# Reshaping a nanobody against a Bacillus DUF2493 protein

The starting design was a nanobody of 116 residues, resting on a mostly helical surface of its target, a DUF2493 domain-containing protein from Bacillus. All structures and outcomes here were computed, with each design judged at its predicted interface, and none was measured.

Target sequence: MVKVIVAGSRKFNDYKKLATNLVAYFMRKGYYPKDVEIVSGTAGGADKLGEKFAKKAGCKLTRMPADWDGLGKKAGFIRNWDMAKYAGSDGVCFCFWDGNSKGTKHMIDLARKEGLETHVIVFS

Starting nanobody: QLQLVESGGGLVQAGGSLRLSCTASGSTLNMGWFRQGPGKEREFVAVIEIDTGRTYYVDSVKGRFTISRDNAKNTLYLQMNSLKSEDTAVYYCAAYTLSNPSYMYWGKGTRVTVSS

A model of the two together, with the target as the first chain:
Amino acid sequence: MVKVIVAGSRKFNDYKKLATNLVAYFMRKGYYPKDVEIVSGTAGGADKLGEKFAKKAGCKLTRMPADWDGLGKKAGFIRNWDMAKYAGSDGVCFCFWDGNSKGTKHMIDLARKEGLETHVIVFS
Amino acid sequence: QLQLVESGGGLVQAGGSLRLSCTASGSTLNMGWFRQGPGKEREFVAVIEIDTGRTYYVDSVKGRFTISRDNAKNTLYLQMNSLKSEDTAVYYCAAYTLSNPSYMYWGKGTRVTVSS
């Protein structure tokens, strides 16, 4: 089962764009949604829309929330690390990025460093 | 239920061209083409994103095949130029819908035979 991280900016609100990109990828790779696991950091925006997609498409959904209370300012970065490790080098990362979000940039950079196939969709 | 109907397959000489069509009975999210050659598994050929018009191709057809869509007619096209014997296959139209992204819809296929 392929693990697909869906992450991005909290401002991202275009579900159709998210669904379009994921489905095009599934078609290119010959993946069926039932054989895909969506990994969500549970933030607003792109993370939430990724969860919506998983539920509608019948993907497995794994939620990995940040521990803001326990870890403070670093919680988001640690969560991103945990997601990349969970997905592994055979995993995929889709990031919907406004070009400015530092949390999203961190996720992109980390996914690339950890060997995940990384797709960046910039929105305005 | 979404229905997909392909047409345009046939016999063509190597170096020739064909244009495949696929008409969808309703709204689609993405549409694409797959093919299955003799003794081979079905493989991805091309996809077009409804939102952006962005296209993706398998490497073996880049520069020779062009996927396009006429939104008014709900019709997907595949222009196949510089055909090779390796392109011989049954070509299938495939689509997802926004309302049901859990299921990929398939056409019946149209046969393309490239002779030398």
């Amino acid at each position: 089962m392929v693990k697909v991280i869906v992450a991005g900016s909290r401002k991202f609100n275009d579900y159709k764009k998210l669904a379009t990109n994921l489905v095009a990828y599934f078609m290119r790779k010959g993946y069926y949604p039932k054989d895909v696991e969506i990994v969500s950091g549970t933030a607003g925006g792109a993370d939430k829309l990724g969860e919506k997609f998983a539920k509608k498409a019948g993907c497995k959904l794994t939620r990995m929330p940040a521990d803001w209370d326990g870890l403070g300012k670093k919680a988001g970065f640690i969560r991103n690390w945990d997601m990349a490790k969970y997905a592994g080098s055979d995993g995929v990362c889709f990031c919907f990025w406004d070009g400015n979000s530092k949390g999203t940039k961190h996720m992109i950079d980390l996914a690339r460093k950890e060997g995940l196939e990384t797709h960046v969709i910039v929105f305005s | 239920q979404l229905q997909l109907v392909e047409s345009g397959g046939g016999l063509v000489q190597a170096g020739g061209s064909l244009r495949l069509s696929c008409t969808a009975s309703g709204s689609t999210l993405n549409m694409g083409w797959f093919r299955q050659g003799p003794g081979k598994e079905r493989e991805f050929v091309a996809v077009i994103e409804i939102d952006t018009g962005r296209t993706y191709y398998v490497d073996s057809v880049k520069g020779r095949f062009t996927i396009s869509r006429d939104n008014a007619k709900n019709t997907l096209y595949l222009q196949m130029n510089s055909l090779k014997s390796e392109d011989t296959a049954v070509y299938y139209c495939a689509a997802y819908t926004l309302s049901n992204p859990s299921y990929m819809y398939w056409g019946k296929g149209t046969r393309v035979t490239v002779s030398s």

Numbering is sequential along each chain. The nanobody's first two binding loops, CDR1 and CDR2, and the neighbouring framework lay along the target helix carrying Thr20, Val23, Met27 and Arg28. Binder Phe34, Val47 and Tyr96 gathered around target Met27, while the third loop, CDR3, reached target Lys56 and Ala57 on another helix.

## Trial 1: R54S

Binder Arg54, in CDR2, formed a hydrogen bond with target Asn21. Replacing it with serine was predicted to diminish binding. Ser54 made no lasting contact, probably because it was too short to span the gap.

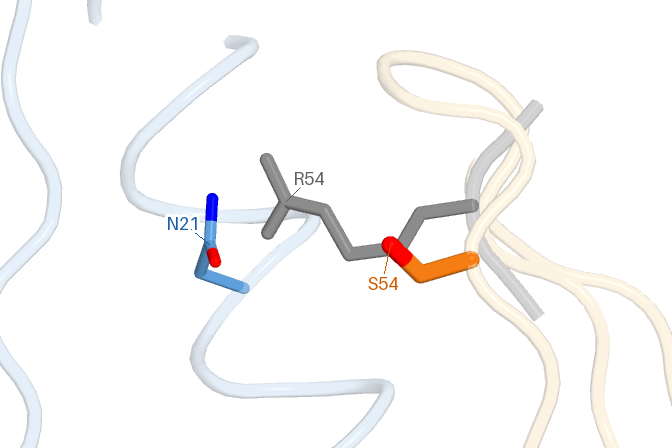
R54S beside target Asn21, with the old side chain gray, the new one orange and the target's residues blue. Throughout, dashed lines are the polar contacts of just the one model drawn; the description keeps to bonds found in a majority of the models.

## Trial 2: Y56M and L98I

Binder Tyr56 lay against target Arg28, and Leu98 in CDR3 against target Tyr15. With methionine and isoleucine in their places, the nanobody was far less likely to bind, by the model. No reliable pose emerged. Either the lost ring or the altered branching could have spoiled the fit.

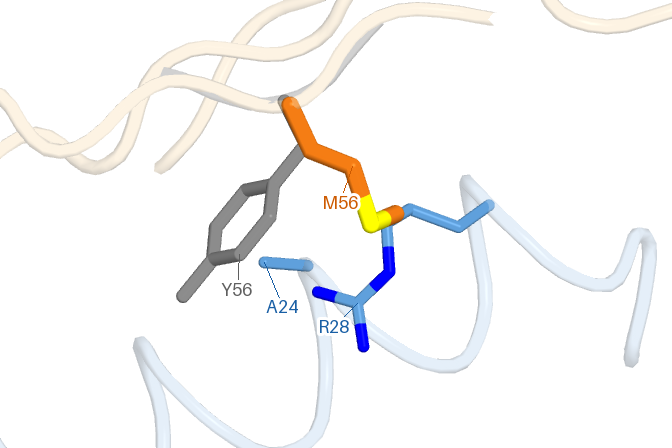
Y56M near target Ala24 and Arg28, with the variant overlaid on the earlier pose.

## Trial 3: P101D and S102G

Aspartate replaced CDR3's Pro101, which touched target Lys56 and Ala57, and glycine replaced Ser102, which also met Ala57. The pair was predicted to diminish binding greatly, and the nanobody's placement became uncertain. A looser loop or a charge against a nonpolar patch might explain this.

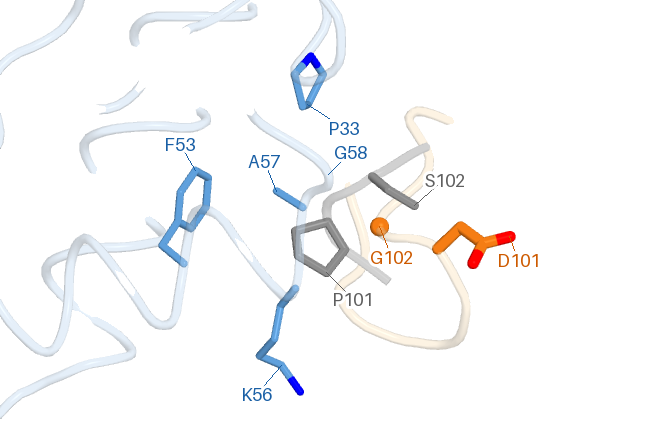
P101D and S102G near target Phe53, Lys56 and Ala57, overlaid on the earlier pose.

## Trial 4: Y56D

Binder Tyr56, resting on target Arg28, became aspartate. Predicted binding was essentially unchanged, and the replacement was not kept. Asp56 still touched Arg28 and added a salt bridge to it. Exposed charges are already well solvated by water, so pairing them may only have offset the loss of the ring.

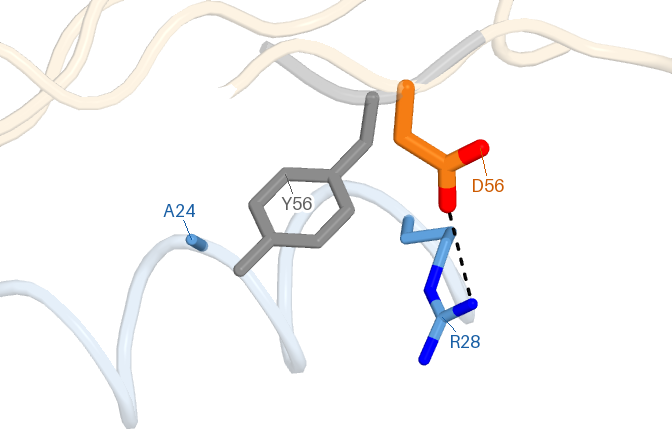
Y56D with target Ala24 and Arg28.

## Trial 5: L29S and A94Y

Serine replaced CDR1's Leu29, which covered target Ala19, Thr20 and Val23, and tyrosine replaced binder Ala94, which grazed target Met27. By the model, this variant was much less likely to bind. It had no dependable pose, perhaps because serine removed hydrophobic packing, tyrosine crowded the base of CDR3, or both.

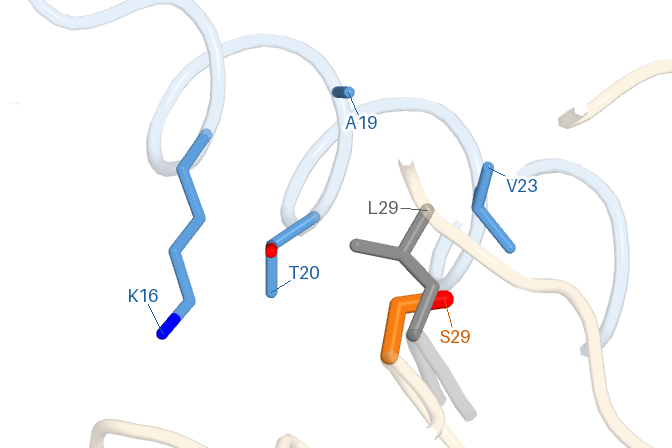
L29S with target Lys16, Ala19, Thr20 and Val23.

## Trial 6: G32Y

Binder Gly32, just after CDR1, only brushed target Met27. A tyrosine here was predicted to diminish binding sharply. The complex could not be placed with confidence, which suggests there was no room for a large ring.

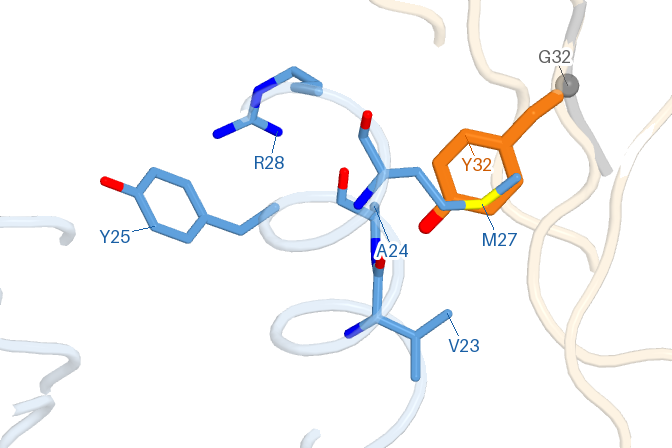
G32Y near target Val23, Ala24 and Met27, overlaid on the earlier pose.

## Trial 7: V47L and A95V

Binder Val47 pressed against target Met27, which binder Ala95 scarcely reached. Enlarging them to leucine and valine made the design less likely to bind, by the model.

Leu47 touched target Ala24, Met27 and Arg28, while Val95 had no stable partner. Elsewhere, binder Leu98 gained target Lys16 and binder Met104 gained Met27, but binder Asn30 lost target Val23. The broader contacts do not explain the decline.

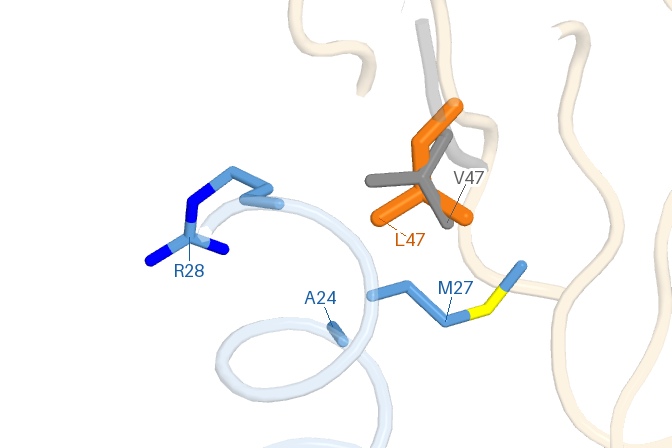
V47L with target Ala24, Met27 and Arg28.

## Trial 8: L98F

Phenylalanine replaced binder Leu98, the neighbour of target Tyr15. This was predicted to diminish binding severely. Phe98 lay on target Lys16 instead, and binder Asp51 gained packing and a salt bridge with that lysine. Leucine's fit against Tyr15 may have been worth more than these additions.

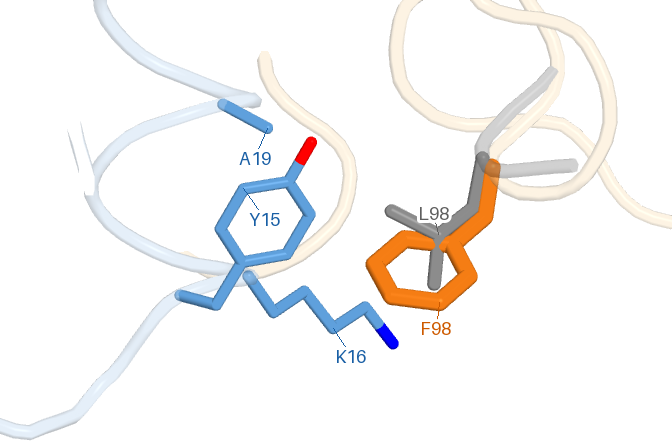
L98F with target Tyr15, Lys16 and Ala19.

## Trial 9: L29Y

Binder Leu29, over target Ala19, Thr20 and Val23, became tyrosine. The model rated the variant far less likely to bind and gave it no convincing pose. A long, rigid ring probably could not settle against the helix as leucine did.

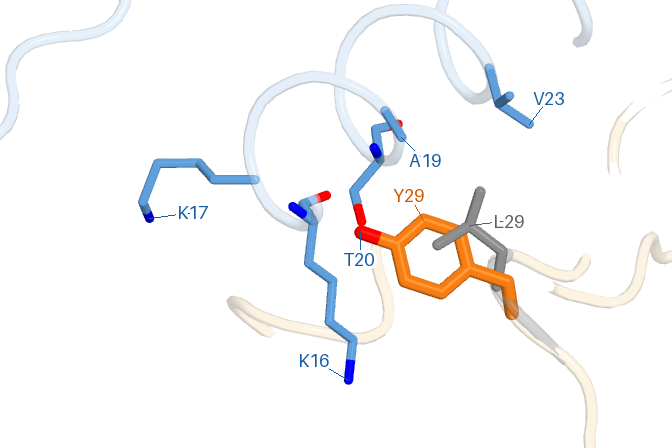
L29Y near target Ala19, Thr20 and Val23, overlaid on the earlier pose.

## Trial 10: M104Q

Met104, late in the binder's CDR3, made only glancing contact with target Met27 and Tyr32. Replacing it with glutamine was predicted to boost binding, and this variant succeeded the starting nanobody as the best design so far.

Gln104 settled against both target residues. Farther away, target Lys16 gained packing from binder Leu29 and a salt bridge from binder Asp51. A polar tip may suit this edge of the interface, though the distant changes could also have contributed.

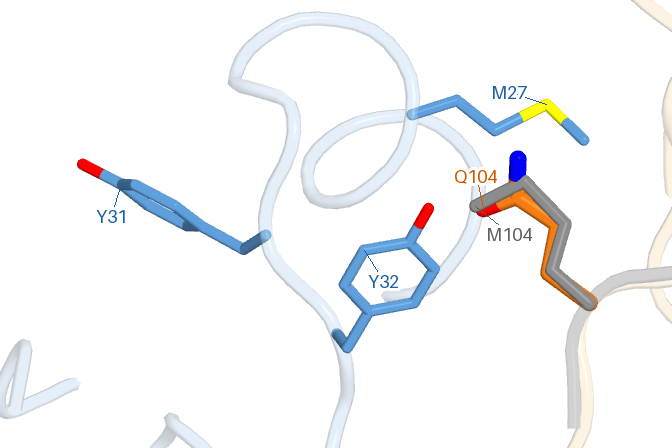
M104Q with target Met27, Tyr31 and Tyr32.

## Trial 11: L29E

In the design carrying M104Q, binder Leu29 touched target Lys16, Ala19 and Val23. Glutamate in its place was predicted to diminish binding greatly, leaving no trustworthy pose. Despite the nearby lysine, a carboxylate was probably a poor partner for the nonpolar alanine and valine.

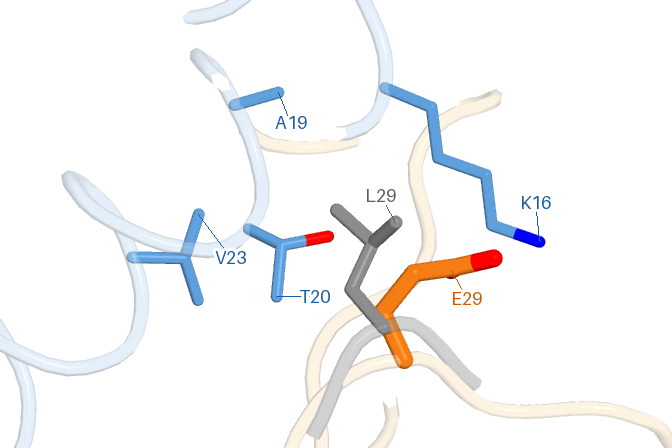
L29E with target Lys16, Ala19, Thr20 and Val23.

## Trial 12: Y96L

Leucine replaced CDR3's Tyr96, which spanned target Val23, Met27 and Pro33. Compared with the best design so far, the variant was much less likely to bind, by the model. Its pose was unresolved. Hydrophobicity alone seemed insufficient where a broad ring had bridged helix and loop.

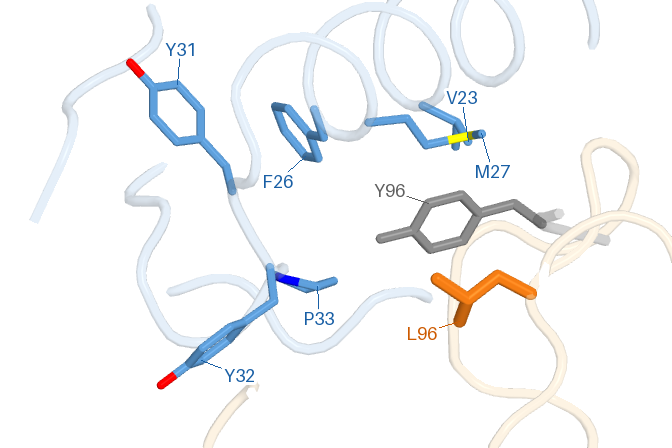
Y96L with target Val23, Met27 and Pro33.

## Trial 13: P101D and S102L

Binder Pro101, on target Lys56 and Ala57, became aspartate, while binder Ser102, on Ala57, became leucine. Together they were predicted to diminish binding steeply, and no clear pose resulted. The aspartate shared with trial 3 was a plausible cause, but it was not tested alone.

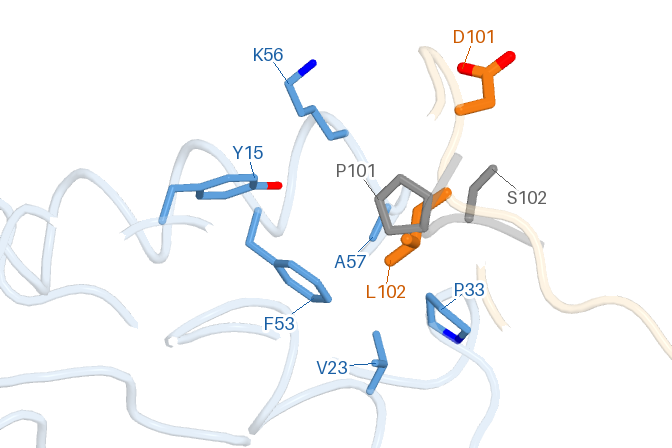
P101D and S102L near target Phe53, Lys56 and Ala57, overlaid on the earlier pose.

## Trial 14: D51E and P101L

Glutamate replaced CDR2's Asp51, which formed a salt bridge with target Lys16, and leucine replaced binder Pro101, on target Lys56 and Ala57. By the model, the result was more likely to bind. Both replacements joined M104Q in the best design so far.

Leu101 kept proline's partners and also reached target Ala19 and Phe53. Glu51 touched Lys16 without the salt bridge and sat near the like charge of target Asp14. Better filling of the hydrophobic patch between the helices seems the likelier explanation, although neither replacement was isolated.

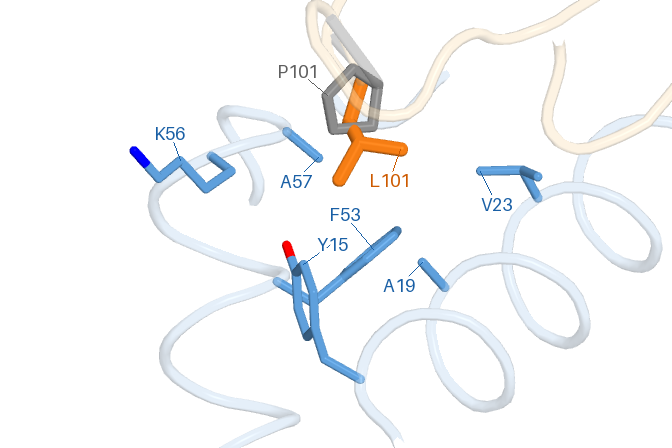
P101L with target Ala19, Phe53, Lys56 and Ala57.

## Trial 15: V47A and Y56W

Binder Val47, against target Met27, shrank to alanine, and binder Tyr56, against target Arg28, grew to tryptophan. The combination was predicted to diminish binding by a wide margin.

Neither new residue held a contact, and the nanobody shifted. Binder Leu29 lost target Ala19, binder Glu49 lost target Ala24, and binder Arg54 lost its hydrogen bond to target Asn21. A gap at position 47 or excess bulk at 56 may have unseated it.

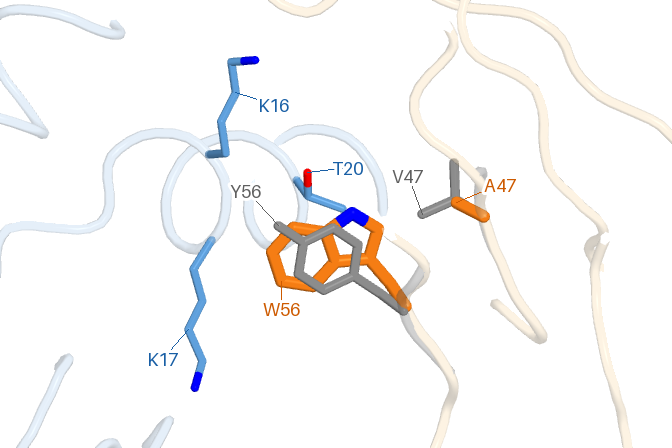
V47A and Y56W with target Lys16, Lys17 and Thr20, with the old binder overlaid on the new pose.

## Trial 16: L29Q and Y96V

Binder Leu29 covered target Lys16, Ala19 and Val23, and binder Tyr96 covered target Val23, Met27 and Pro33. Changing them to glutamine and valine left the design far less likely to bind, by the model, with no reliable placement. Both replacements probably reduced the nonpolar cover over Val23.

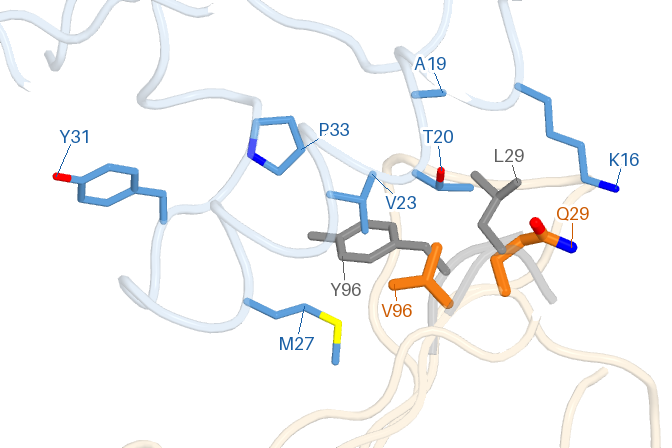
L29Q and Y96V with target Ala19, Val23, Met27 and Pro33.

## Trial 17: L101D and S102T

Aspartate replaced binder Leu101, which met target Ala19, Phe53, Lys56 and Ala57, and threonine replaced binder Ser102, beside Ala57. This was predicted to diminish binding heavily, and the pose was uncertain. Asp101 had now fared badly with three different neighbours, suggesting that this patch disfavored a carboxylate, though loss of Ser102 was also common to all three.

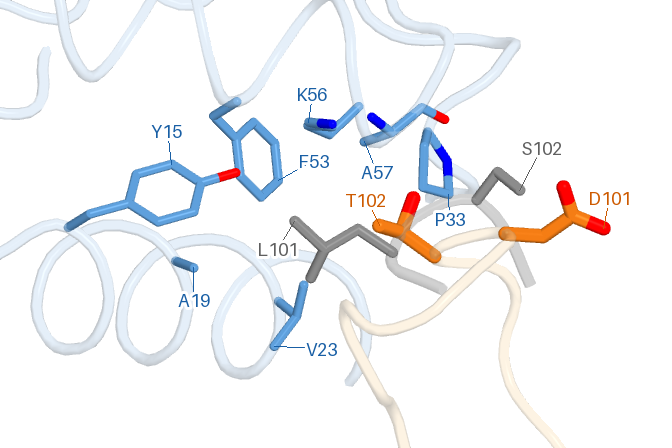
L101D and S102T near target Ala19, Phe53, Lys56 and Ala57, overlaid on the earlier pose.

## Trial 18: N30A

CDR1's Asn30 had originally hydrogen-bonded to the backbone of target Thr20, but in the best design so far it only skimmed target Val23, Ala24 and Met27. Replacing it with alanine was predicted to boost binding, and the replacement was kept. Ala30 nestled against Ala24. A methyl group probably suited this nonpolar spot better than an amide with no hydrogen bond to the target.

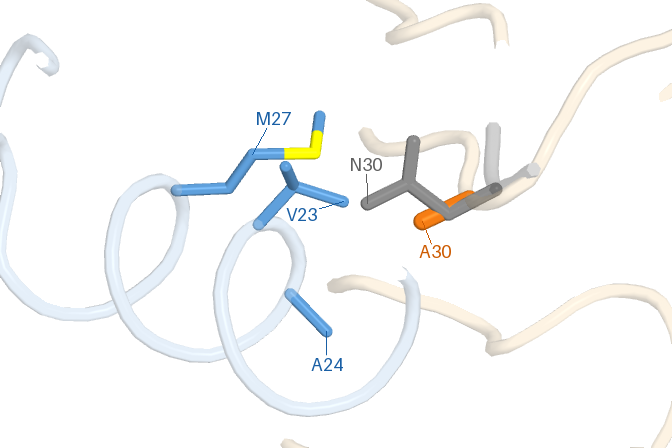
N30A with target Val23, Ala24 and Met27.

## The final design: N30A, D51E, P101L and M104Q

The best design overall carried these four replacements. By the model, it was far more likely to bind than the starting nanobody, and its interface was confidently predicted.

Final nanobody: QLQLVESGGGLVQAGGSLRLSCTASGSTLAMGWFRQGPGKEREFVAVIEIETGRTYYVDSVKGRFTISRDNAKNTLYLQMNSLKSEDTAVYYCAAYTLSNLSYQYWGKGTRVTVSS

In this complex, binder Glu51 formed a salt bridge with target Lys16, binder Leu101 additionally reached target Tyr15, and binder Gln104 rested on target Tyr32.

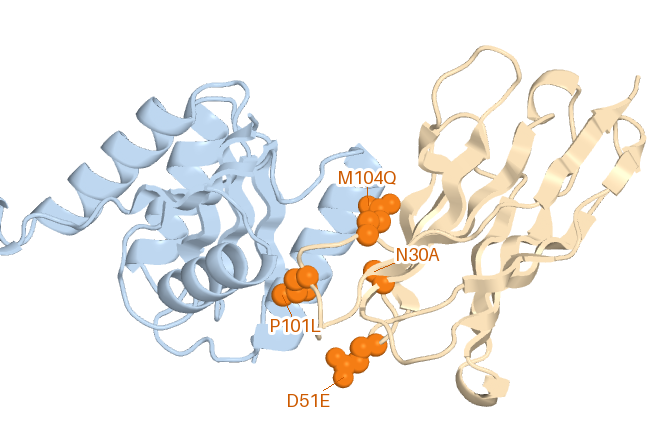
The final complex, with the target pale blue, the binder pale orange and side chains that differ from the start as orange spheres.

## What this target wants from a binder

The predictions favor closely fitted nonpolar packing along the target helix from Tyr15 to Met27. On the binder, that means leucine at 29 and 98, a small alanine at 30, and Tyr96 with Val47 around target Met27, supported by Phe34 and Phe44, which were never varied. They also favor designs with binder Leu101 reaching toward target Phe53.

Around this core, the predictions favor longer polar side chains: binder Arg54 for target Asn21, binder Gln104 beside target Tyr32, and possibly an acid at binder position 51 for target Lys16. Binder position 56 accepted either tyrosine or aspartate opposite target Arg28.

The modelled results argue against large rings at binder positions 29, 32 and 98, polar residues at 29, losing the ring at 96, and aspartate at 101 combined with replacement of Ser102. An added contact or salt bridge did not by itself ensure better predicted binding.